The target is the flagellar hook-basal body complex protein FliE from Ornatilinea apprima.

Target sequence: MSNTASAASAPKSETQPLEKTFGDILKGLTASENNANDMVQKLAMGEDVELHDVMLAVEENDVNFRVAMAIRDRLVEAYQEVMRMNI

Starting minibinder sequence: SMTKILTLIVARQVIRANKIIVIVANQRGDKELAEKGKEDIRKVEAIQRIVKANDDFLEEIIDDLQVRKEAALKVLRKLVAQE

Every structure here is a computer prediction, and every effect on binding is a judgment of that modelled interface rather than a measurement.

The first trial, E70D+V80I, leaves predicted affinity far lower than that of the starting design, which remains the incumbent. The binder's Glu70 forms a salt bridge with the target's Arg66 while lying near the like-charged Asp62. The shorter aspartate loses the bridge but keeps the unfavorable neighbor. Meanwhile, Ile80 holds the target's Leu51 and Met55 but gives up valine's contact with His52, and the binder's Glu83 comes off Leu51. Either replacement could be responsible.

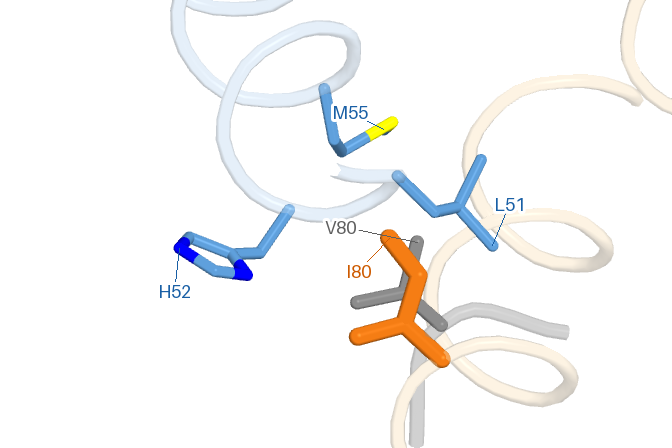
V80I beside the target's Leu51, His52 and Met55, with the old side chain gray, the new one orange and target residues blue. In every panel, a dashed line is a polar contact in that particular model; the text counts only contacts that most of the models share.

With R12K+Q13R, predicted affinity is much lower. In the incumbent's first helix, Arg12 pairs with the target's Glu33, while Gln13 hydrogen-bonds to Asn61 and rests against Phe65. Lysine keeps the charge but has less reach, and arginine is larger than glutamine and cannot accept a hydrogen bond. The variant has no reliable placement, so these are only possible explanations.

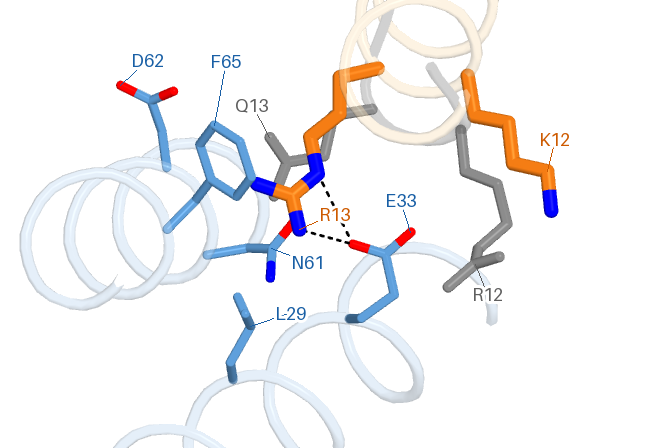
R12K and Q13R with the target's Leu29, Glu33, Asn61, Asp62 and Phe65.

I23E+L79G also lowers predicted affinity sharply. The binder's Ile23 lies against the target's Leu43 and Ala44, a nonpolar surface with little to offer a carboxylate. Leu79 only grazes the target's Leu51, but glycine could loosen the binder's third helix. The modelled complex is too uncertain to reveal new contacts.

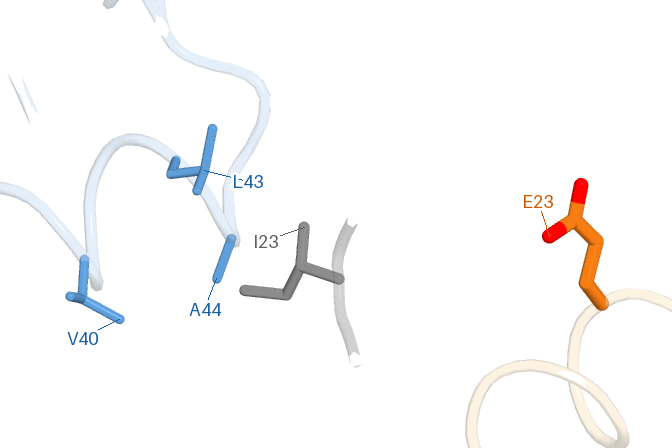
I23E, laid onto the incumbent's pose, near the target's Val40, Leu43 and Ala44.

Predicted affinity is far lower for R28Q+V80E. The binder's Arg28 hardly meets the target, whereas Val80 sits against the target's Leu51, His52 and Met55. Putting a charge on this largely hydrophobic patch is the likelier problem, though the variant cannot be positioned with confidence.

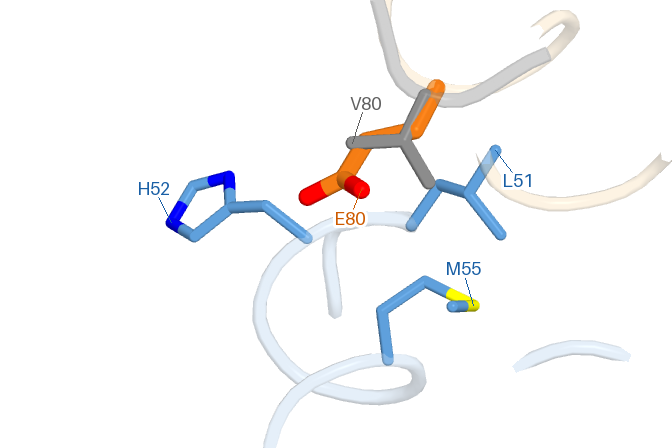
V80E with the target's Leu51, His52 and Met55.

The next trial, T3N+E83M, gives much lower predicted affinity. The binder's Thr3 just brushes the target's Arg72, and its terminal Glu83 leans on Leu51. No dependable complex emerges, and these modest contacts do not explain so large a drop.

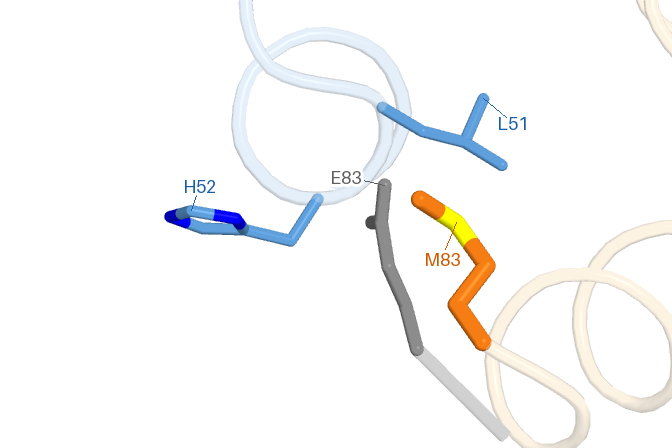
E83M near the target's Leu51 and His52.

For I9A+V10L, predicted affinity is higher, and this design becomes the incumbent. The binder's Ile9 contacts the target's Leu29, Glu33 and Phe65, while alanine merely skims Leu29. Leu10 takes over valine's contact with Phe65. Along the same helix, Leu6 gains the target's Ala68, Arg12 settles against Glu33, and Gln13 adds a hydrogen bond to the backbone of Asn61. In the third helix, Gln66 and Leu73 ease away from the target. Redistributing bulk may seat the first helix better, and both new residues favor helices more than their beta-branched predecessors do. The credit belongs to the pair.

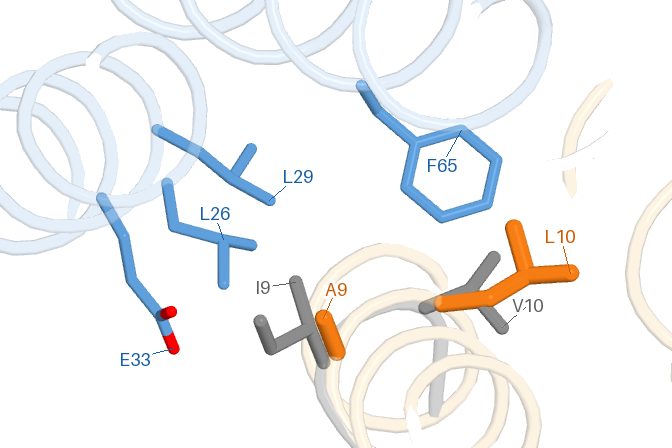
I9A and V10L among the target's Leu26, Leu29, Glu33 and Phe65.

R12E+L79K+V80I sends predicted affinity far lower. Reversing the charge at binder position 12 presumably turns attraction to the target's Glu33 into repulsion. Lys79 adds a charge near the target's Leu51, and Ile80 enlarges a side chain already touching it. Without a trustworthy pose, these effects cannot be separated.

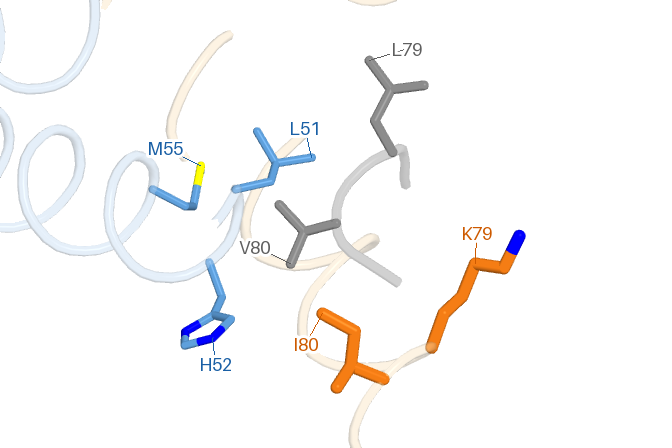
V80I and L79K, laid onto the incumbent's pose, beside the target's Leu51, His52 and Met55.

Q66F+L76I+E83Q leaves predicted affinity about the same, so the incumbent stays. The binder's Phe66 lies against the target's Phe65 and Met69, which glutamine only grazes, and Ile76 preserves leucine's contact with Met55. Gln83 removes a negative charge near the target's Glu50 but loosens the contact with Leu51. The binder also loses Gln13's bond to the target backbone and Val80's contact with Met55, so gains and losses may cancel.

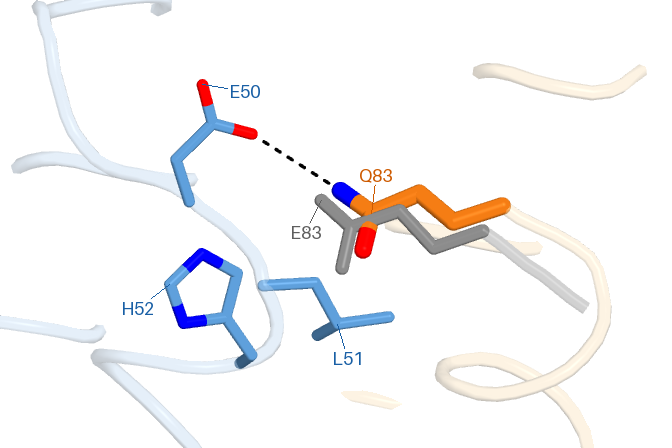
E83Q with the target's Glu50, Leu51 and His52.

Predicted affinity is essentially unchanged by I20V+Q27R, and neither replacement is kept. The binder's Val20 reaches the target's Val40 and Val54 just as isoleucine does, suggesting that the extra carbon is dispensable. Arg27, like glutamine, only brushes the target's Leu43.

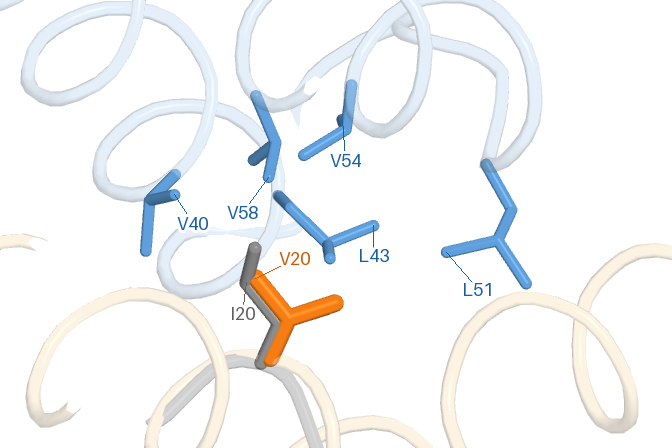
I20V among the target's Val40, Leu43, Leu51, Val54 and Val58.

With T3K+R12G, predicted affinity is far lower. In this incumbent, Thr3 hydrogen-bonds to the target's Arg72, and lysine puts a like charge there instead. Gly12 abandons the target's Glu33, and the binder's Arg16 loses its salt bridge to that residue too. The binder's Leu6 also leaves Phe22, and Gln13 loses its bond to the target backbone, consistent with weakening along the first helix.

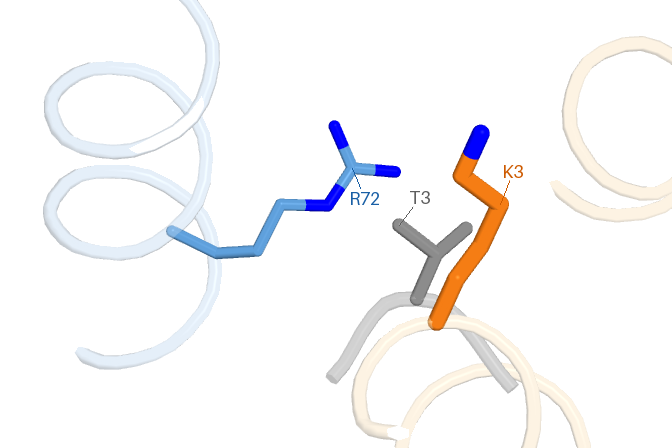
T3K next to the target's Arg72.

L6F+E83K yields lower predicted affinity. The binder's Leu6 nestles among the target's Phe22, Phe65, Ala68, Met69 and Arg72. Phenylalanine trades Phe22 for Leu26, and the binder's Met2 loses the target's Arg72 and Leu75, as though the ring displaces this end of the helix. Lys83 makes no lasting contact, despite having the opposite charge to the target's Glu50.

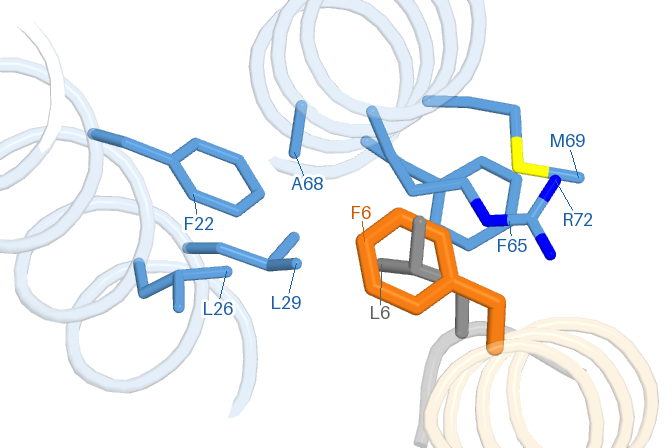
L6F amid the target's Phe22, Leu26, Leu29, Phe65, Ala68, Met69 and Arg72.

Predicted affinity falls much lower with R28K+E59V+E83Y. None of the new side chains holds steadily to the target. Val59 cannot make glutamate's salt bridge with the target's Arg72, and Tyr83 gives up Leu51. The binder's Gln13, though unchanged, loses its hydrogen bonds to Asn61. These missing polar links plausibly outweigh the packing that the binder's Arg16 and Lys69 gain.

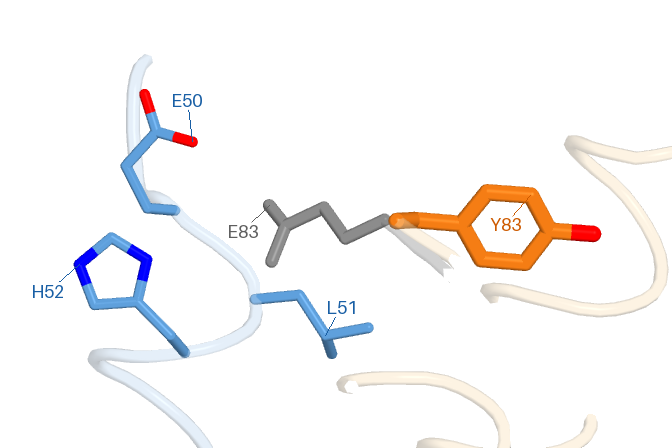
E83Y near the target's Glu50, Leu51 and His52.

In the trial of A9V+I20M, predicted affinity is lower. The binder's Val9 restores packing against the target's Leu29 and Phe65. Met20 leaves Val40 and stretches across Leu43, Leu51, Val54 and Met55, while the binder's Leu6 loses Phe22. Larger side chains can touch more of a target yet, as may happen here, seat their helix less well.

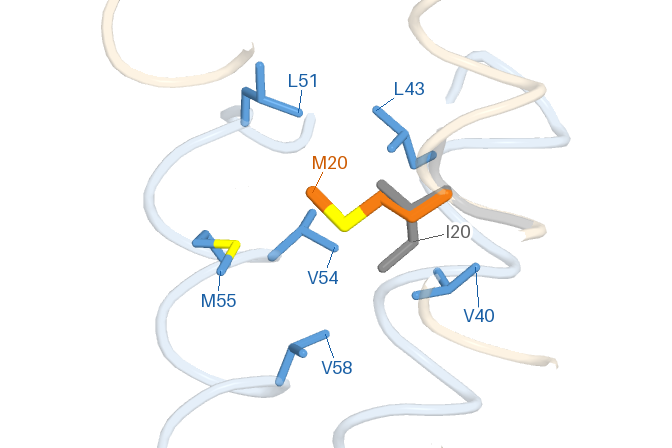
I20M among the target's Val40, Leu43, Leu51, Val54, Met55 and Val58.

I20W+L79V+E83M results in far lower predicted affinity. Tryptophan is much bulkier than the binder's Ile20, which fits against the target's Val40 and Val54. The other replacements alter the binder's tail near the target's Leu51. Crowding is plausible, but the pose is too doubtful to show it.

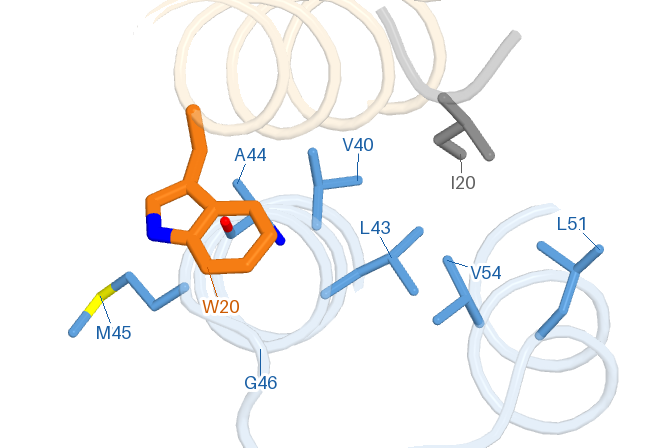
I20W, laid onto the incumbent's pose, with the target's Val40, Leu43, Ala44, Met45, Gly46, Leu51 and Val54.

For I20W+L79I, predicted affinity is again far lower. Here the binder's Trp20 spreads over the target's Val40, Leu43, Leu51, Val54 and Met55, while Ile79 has no stable contact. Elsewhere on the binder, Leu6 loses Phe22, Gln13 loses the backbone of Asn61, and Arg16 loses its bridge to Glu33. The ring may wedge the first helix out of position, although it is never tested alone.

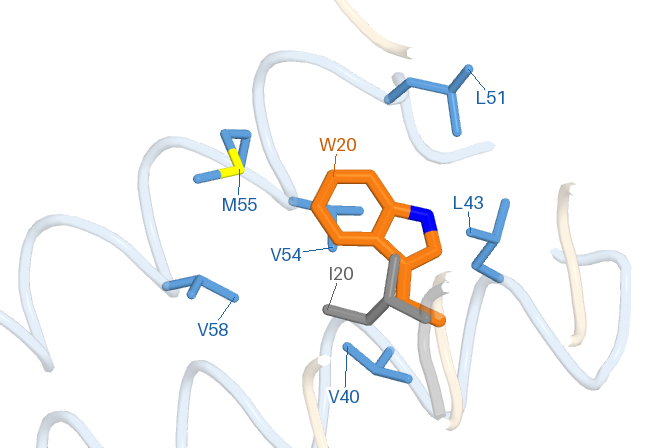
I20W against the target's Val40, Leu43, Leu51, Val54, Met55 and Val58.

R28W+L76F makes no appreciable difference to predicted affinity, and the incumbent stands. The binder's Trp28 finds no steady partner. Phe76 extends leucine's contact with the target's Met55 to Leu51, Val54 and Val58. There appears to be room for a ring here, but the wider contact brings the pair no net benefit.

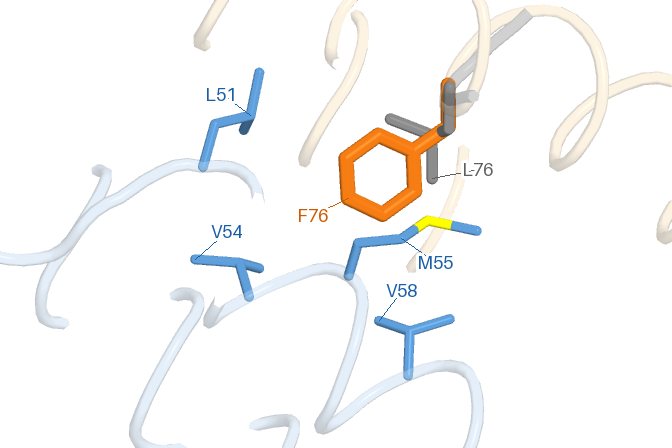
L76F with the target's Leu51, Val54, Met55 and Val58.

With M2P+I20V+E32K, predicted affinity is higher, and all three replacements enter the incumbent. The binder's Pro2 keeps the target's Phe22 but gives up methionine's contacts with Arg72 and Leu75. Val20 retains Val40 and Val54, and position 32, in the second helix, has no steady target contact before or after. The contacts do not explain the gain. Since I20V changes little when paired with Q27R, the cause may be proline, which suits the start of a helix, or the altered charge at position 32.

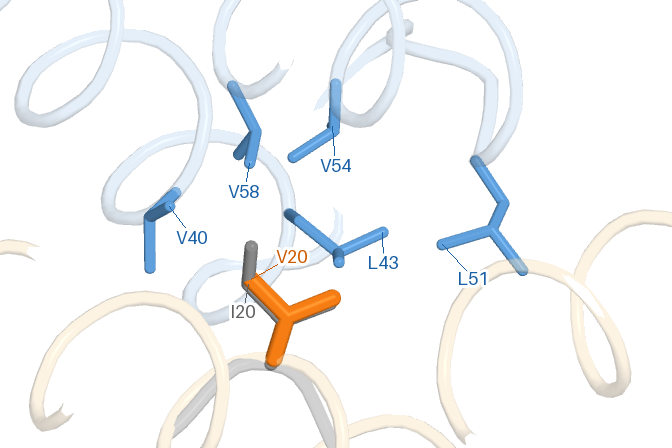
I20V beside the target's Val40, Leu43, Leu51, Val54 and Val58.

This design, carrying M2P+I9A+V10L+I20V+E32K, is the best overall. Its interface is confidently modelled, and its predicted affinity is far higher than that of the starting design.

Final sequence: SPTKILTLALARQVIRANKVIVIVANQRGDKKLAEKGKEDIRKVEAIQRIVKANDDFLEEIIDDLQVRKEAALKVLRKLVAQE

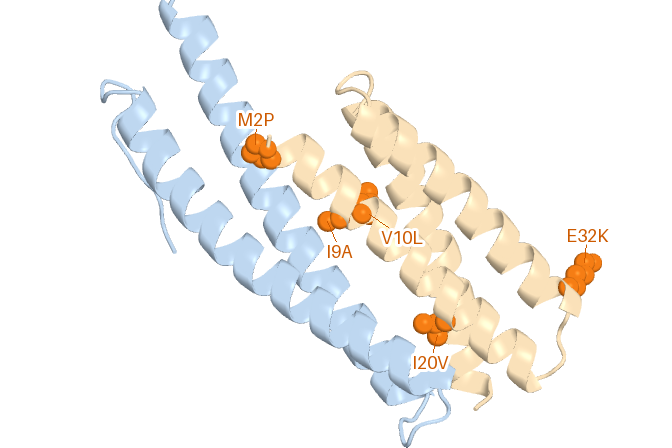
The whole final complex, with the target pale blue, the binder pale orange and side chains that differ from the start as orange spheres.

The predictions favor a binder whose first helix carries modestly sized nonpolar side chains around a polar center. Leu6 and Leu10 cover the target's Phe65 region, with a small alanine at position 9. Valine or isoleucine at binder position 20 meets the target's Val40 and Val54, and Ile23 covers Leu43 and Ala44. Between these patches, the binder's Arg12 and Arg16 pair with the target's Glu33, and Gln13 hydrogen-bonds to Asn61.

On the binder's third helix, the predictions favor keeping Glu59 and Glu70 opposite the target's Arg72 and Arg66, a hydrophobic residue at position 76 against Met55, and a compact valine at position 80 beside Leu51. Most of this evidence comes from combined replacements, but it argues against shortening or removing salt-bridge partners, placing charge on the nonpolar patches, and adding bulk at binder positions 6, 9, 20 or 80.